Client: The site on my target, a CBS domain-containing protein from Paraburkholderia, mixes greasy helical surface with charged side chains. How does a binder cover one while accommodating the other?

Target: MVAVSEIMTRVPVKLAPADSMQRAAELMHALDVSAIPVCDSNVLVGMVTDRDVLFRGVSQGKNAHTVVSEVCTRNVKRCYEYDDVDTVRETMQAEQISRLPVVNRDQELVGIVSLGDLATWADKDTGDAPGPTSRQSVRVR

Starting minibinder: MKKIKGLISEQGIAFVFAFSKDEKGNLSLKAAEVSPEILEKVEKNEESFDSLKEIPIDEYLDKLSGKDIRTILYGAFTGDFEEEEE

Modelled complex:
Amino acid sequence: MVAVSEIMTRVPVKLAPADSMQRAAELMHALDVSAIPVCDSNVLVGMVTDRDVLFRGVSQGKNAHTVVSEVCTRNVKRCYEYDDVDTVRETMQAEQISRLPVVNRDQELVGIVSLGDLATWADKDTGDAPGPTSRQSVRVR
Amino acid sequence: MKKIKGLISEQGIAFVFAFSKDEKGNLSLKAAEVSPEILEKVEKNEESFDSLKEIPIDEYLDKLSGKDIRTILYGAFTGDFEEEEE
């Protein structure tokens, strides 16, 4: 019973709904990330990806000043910071989600978790002796 | 205004991308898959995009990594493309 908050990336970079597609592309490039959460006053309202900007923006003839709320994915799937890691991993695998925003009870963005993070955690757990309180010196893959 | 950029993807496939902007400021992105020889000619302004066979976005998207996509978007928005004469 490990909470998502124990493995998530904290303080993720985010965009406001009125930020431009150009700003989104600049951030994705500078930070080498494919997706950025969109938040209105800290509340998670969407997610914008490099593919969203390409498919829903540029290829549709929209300009660089187009706001990210026009191209982002609304109804963003999310999990809570207190959710069980194994449950979240199973959901992400079943729904083929590689990155999942993490929110608090007020729907405010507090982190992001990836399948890579969950896989790394699982490797440490499966290669471990009983008692997950410390890392072991030997891992077998 | 029309701008072009040649790209060799992380998978080694050569593309030419063309950006243009209409009178309202709306952007258009087109792509062609090309040989390295044609890519070189386009980069030297010896071949125009209009002479190339355009491919649809779903065809070239599977051949690009996320890093390739971000490179194209960054270039398109910040002007890291070469201009074709109008």

Consultant: Let's compare each design with the best design so far. All structures and binding outcomes here are computed predictions, not measurements.

Client: Take binder mutations I4V, L7F and L27F. Only L27, on strand 3, reaches the target, grazing V58 and the G61–A64 loop.

Consultant: The design ranks better, and all three carry forward. F27 rests against target V58, N63 and A64 and forms a backbone hydrogen bond with K62. The ring plausibly covers this loop better, though its effect isn't isolated.

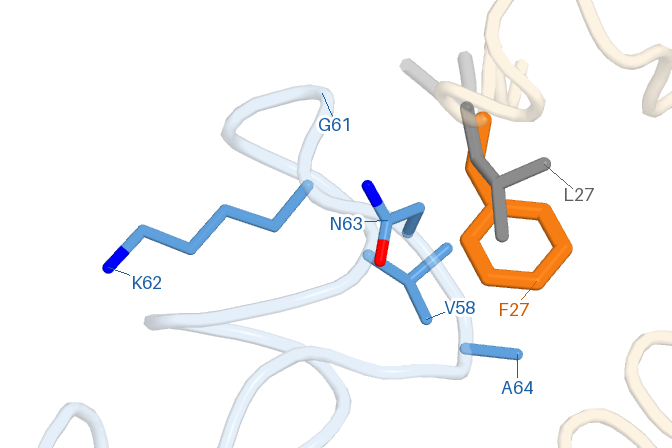
L27F beside target V58 and G61–A64, with the old side chain gray, the new orange and target residues blue. These views use one predicted model apiece and draw its polar contacts as dashes; some don't hold up in repeat predictions, and the text doesn't count them.

Client: What about L64I, G66R and F77L? L64 skims target R51 and L54, G66 skims S34 and D50, and F77, on helix 3, nestles among M21, Q22, A25, V53, V58 and A64.

Consultant: It falls far behind in the prediction. R66 gains a salt bridge to target D50, but L77 loses Q22 and V53. Leucine may underfill that pocket.

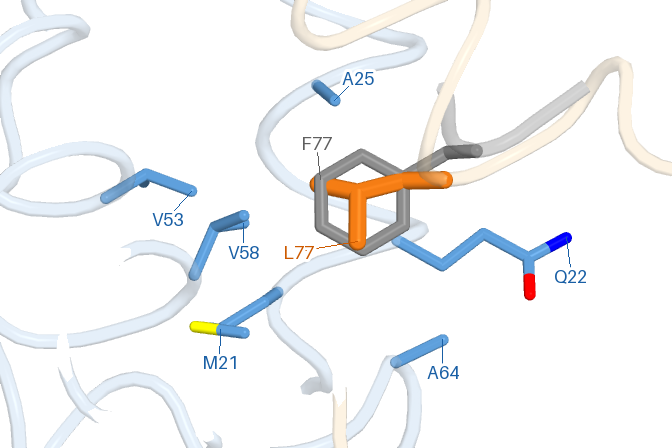
F77L among target M21, Q22, A25, V53, V58 and A64.

Client: And I69E? This helix 3 isoleucine lies against target D50, R51 and L54.

Consultant: It ranks far worse, with no reliable binding arrangement predicted. Burying an acid beside target D50 is probably costly.

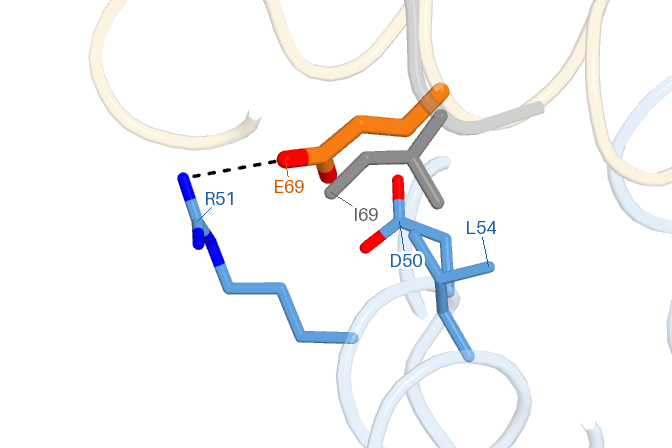
I69E beside target D50, R51 and L54.

Client: G25T with F27E? G25 brushes target K62–A64, while F27 covers that loop and V58.

Consultant: The pair underperforms heavily in silico. E27 only grazes target G61, and binder N26 loses its hydrogen bond to target N63. Removing the ring likely loosens this edge.

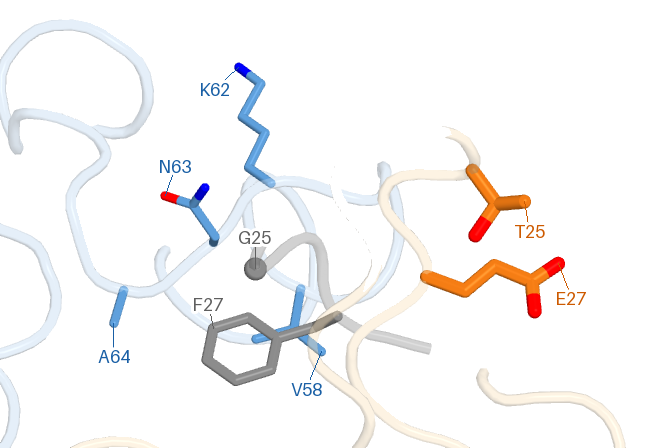
F27E and G25T near target V58 and K62–A64.

Client: How about L64V, K67Q and F77Y? L64 lightly touches target R51 and L54, K67 grazes D32, and F77 fills its pocket.

Consultant: That ranks far worse, and the binder cannot be placed confidently. Tyrosine's hydroxyl may suit the mostly nonpolar pocket poorly, but the other mutations could contribute.

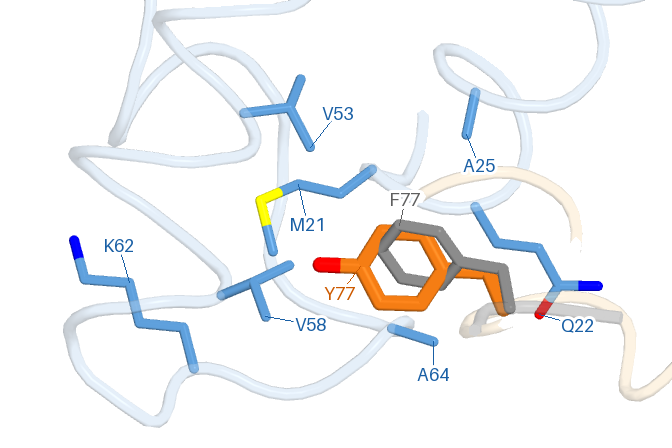
F77Y among target residues including M21, A25, V53 and V58.

Client: N26W, L29R and L61V? N26 hydrogen-bonds to target N63, L29 meets V58, and L61, on helix 2, meets F55.

Consultant: The prediction puts it far behind. V61 touches target L54 and F55, but W26 and R29 find no lasting partners, and binder F27 loses its backbone bond. Disturbing strand 3 may be the cost.

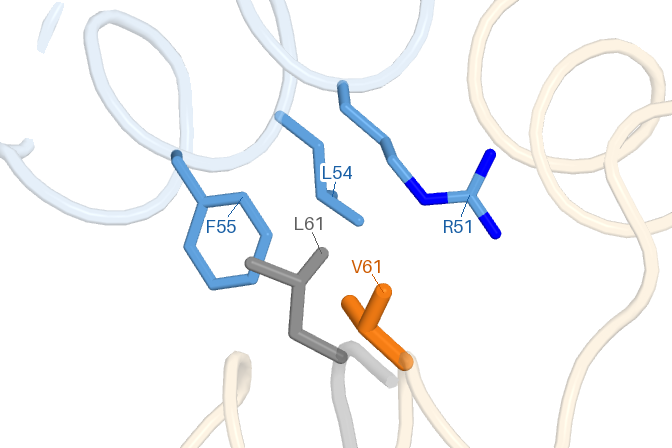
L61V beside target R51, L54 and F55.

Client: K67G with R70E? K67 grazes target D32. R70 forms salt bridges with target D32 and D50, hydrogen-bonds to V33 and S34, and touches M28.

Consultant: It ranks far worse. E70 forfeits both bridges and puts negative charge near target D32, so repulsion is a likely contributor.

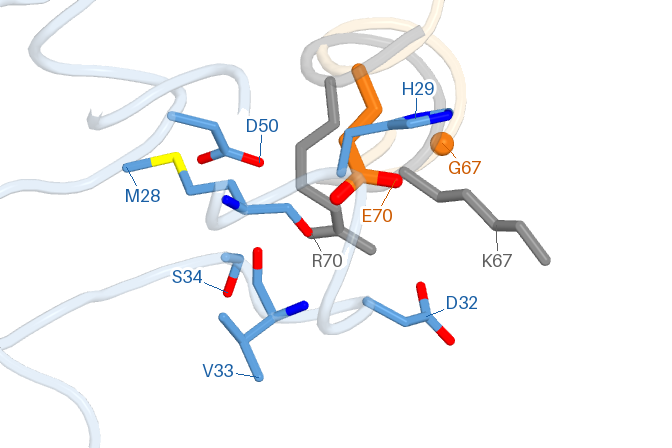
R70E and K67G near target M28, D32, V33, S34 and D50.

Client: K24R and F27S? K24, in a loop, brushes target N63, which F27 also covers.

Consultant: This one underperforms in silico. R24 has no steady partner, and S27 makes a backbone bond to target G61 without the ring's packing. That bond seems an inadequate substitute.

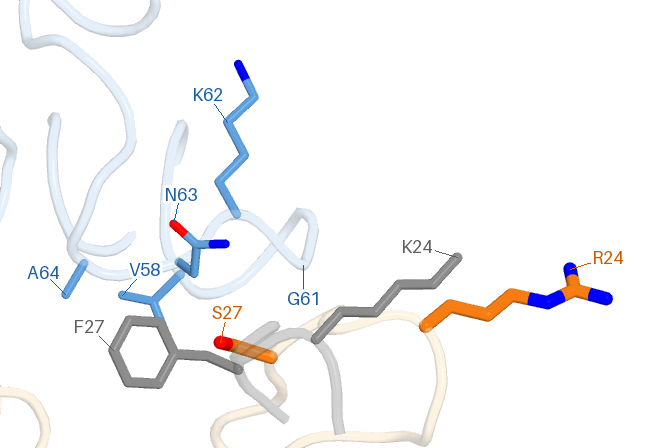
F27S and K24R beside target V58 and G61–A64.

Client: What of K5V and G66S? K5 makes no lasting contact, and G66, on helix 3, skims target S34 and D50.

Consultant: The design comes out ahead in the prediction, and both mutations stay. S66 hydrogen-bonds to target D50, while V5 remains unengaged. A small donor beside the acid is the likelier explanation, though neither mutation appears alone.

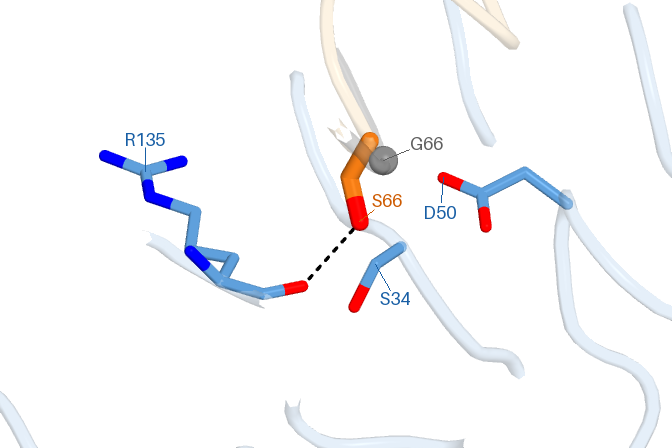
G66S near target S34, D50 and R135.

Client: D62H and L73W? D62 forms a salt bridge with target R51, and L73, on helix 3, sits against D50, V53, L54 and V58.

Consultant: Together they rank far worse. W73 reaches target A25 and M28 and bonds to D50's backbone, but H62 loses the bridge. Crowding or the lost charge pair could outweigh the added contacts.

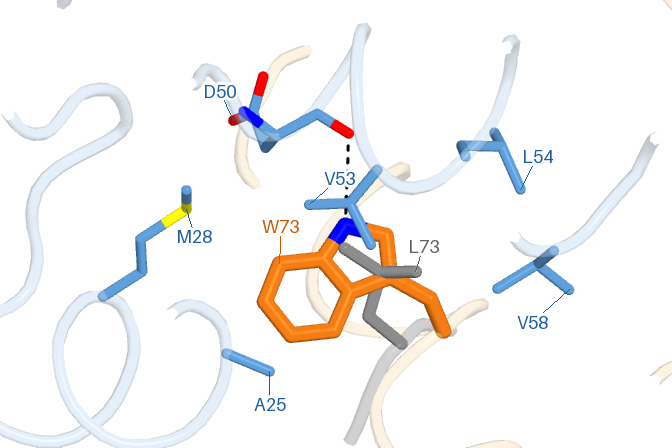
L73W among target A25, M28, D50, V53, L54 and V58.

Client: Q11G, K63F and K67E? None of these positions now touches the target steadily.

Consultant: It underperforms greatly in silico. The new residues make no steady contact either, yet the binder shifts and its D62 loses target R51. Direct contacts don't explain the shift.

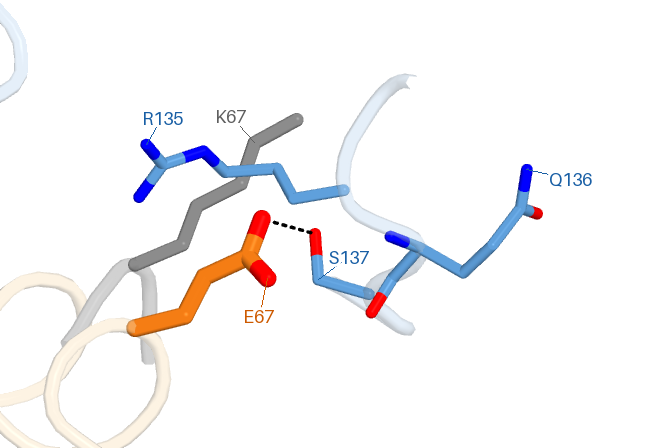
K67E with target R135, Q136 and S137.

Client: N26D, I57N and L61D? N26 bonds to target N63. On helix 2, I57 and L61 share target L54 and F55, also touching S59 and R51 respectively.

Consultant: It ranks about level, so the best design so far stands. D26 keeps its bond, N57 bonds to target S59, and D61 makes a backbone bond with R51. Both helix positions still touch target F55, and polar contacts may offset lost packing.

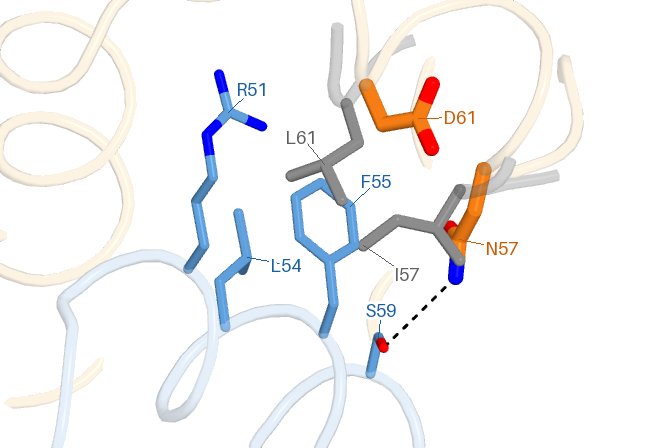
L61D and I57N beside target R51, L54, F55 and S59.

Client: And I69L, where isoleucine meets target D50, R51 and L54?

Consultant: It lands far behind in the prediction. L69 retains only target D50. Since the two residues are isomers, branching shape probably matters here.

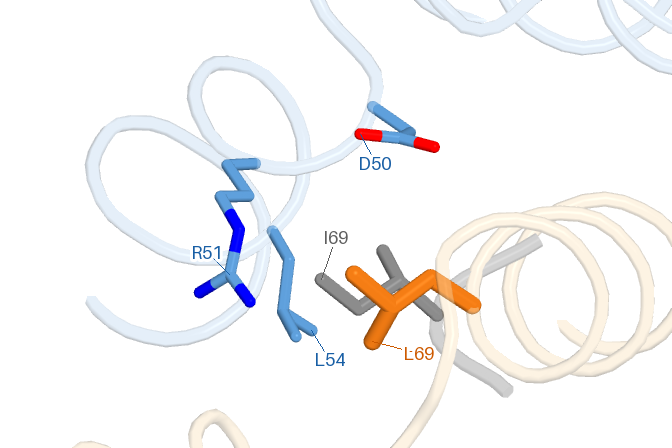
I69L beside target D50, R51 and L54.

Client: F27E, L73F and F77L? F27 covers the target's K62–A64 loop, while L73 and F77 both touch its V53 and V58.

Consultant: That ranks far worse, leaving no trustworthy placement. Changing these hydrophobic contacts together may spoil the fit, but their effects can't be separated.

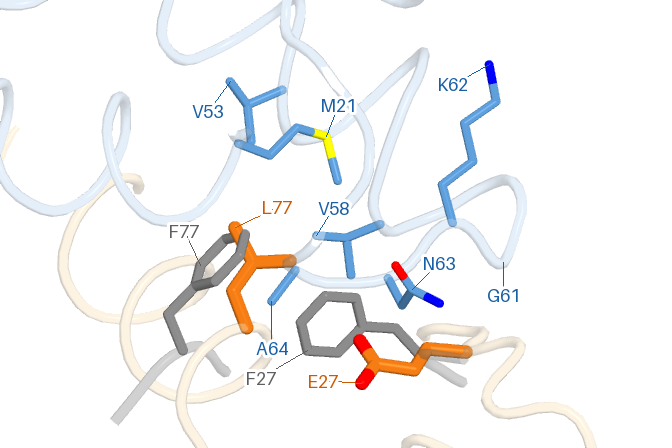
F77L and F27E near target M21, V53, V58 and G61–A64.

Client: I72Q? This helix 3 residue only grazes target L54.

Consultant: In silico it underperforms by a wide margin. Q72 has no steady contact, and binder I57 and L73 lose some target packing. Isoleucine may brace the binder's helices.

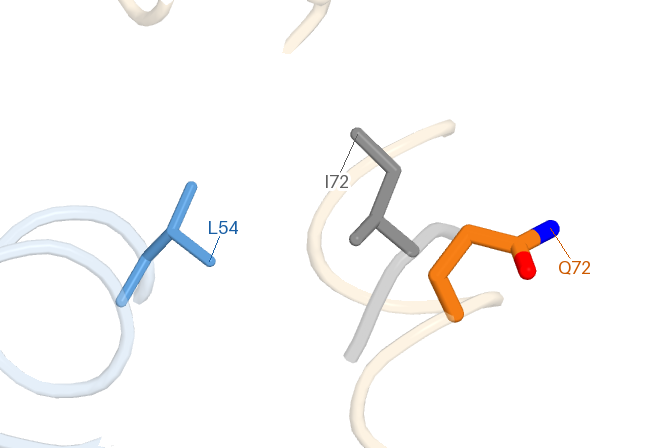
I72Q near target L54.

Client: Y74K? The tyrosine, also on helix 3, leans on target H29.

Consultant: It outperforms the best design so far in silico and is kept. K74 still leans on target H29, and binder I72 settles against target L54. Positive charge may suit nearby target acids, although no new salt bridge appears.

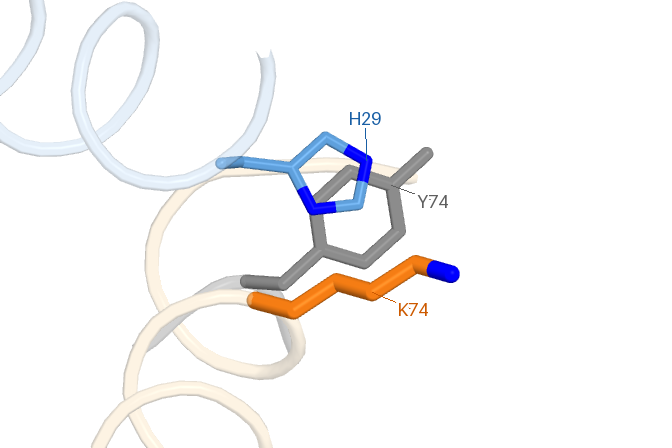
Y74K beside target H29.

Client: With K74 present, what does I69L do? I69 still meets target D50, R51 and L54.

Consultant: It ranks worse. L69 keeps target D50 and R51 but again misses L54, suggesting that isoleucine's shape fits better in both settings.

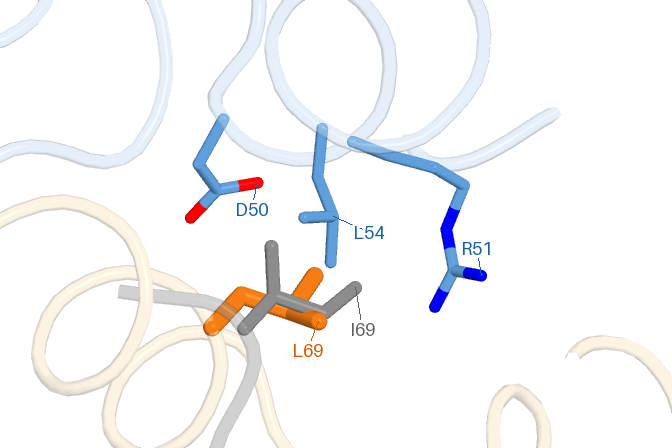
I69L with target D50, R51 and L54.

Client: Which design is best overall?

Consultant: The one carrying I4V, K5V, L7F, L27F, G66S and Y74K. It ranks far better than the start, with a confidently predicted interface.

Final sequence: MKKVVGFISEQGIAFVFAFSKDEKGNFSLKAAEVSPEILEKVEKNEESFDSLKEIPIDEYLDKLSSKDIRTILKGAFTGDFEEEEE

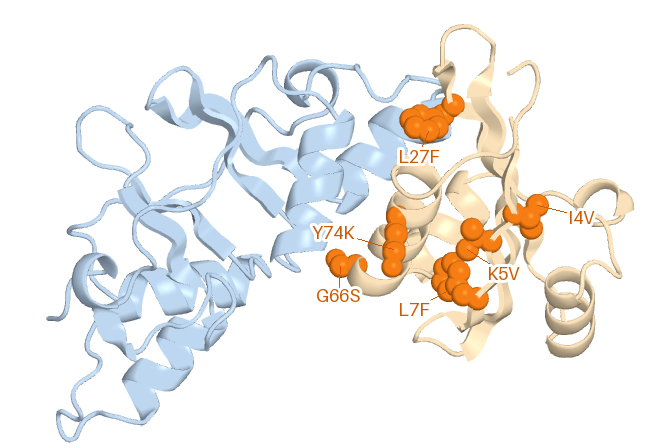
The final complex, with the target pale blue, the binder pale orange and side chains that differ from the start as orange spheres.

Client: So what does this target want?

Consultant: The predictions favor a closely fitted hydrophobic center: binder I69 and L73 against target L54, supported by I72, with F77 in the pocket around target M21 and V53, and F27 over the target's K62–A64 loop. Around it, they favor complementary polar groups: binder S66 and R70 at target D50, R70 also at D32, D62 at R51, and K74 beside H29. Binder positions 57 and 61 tolerate polar residues in at least one combination.

They argue against glutamate or leucine at binder position 69 and glutamine at 72. Less certainly, since those mutations come in groups, they disfavor replacing F27 or F77, enlarging L73 and reversing R70's charge.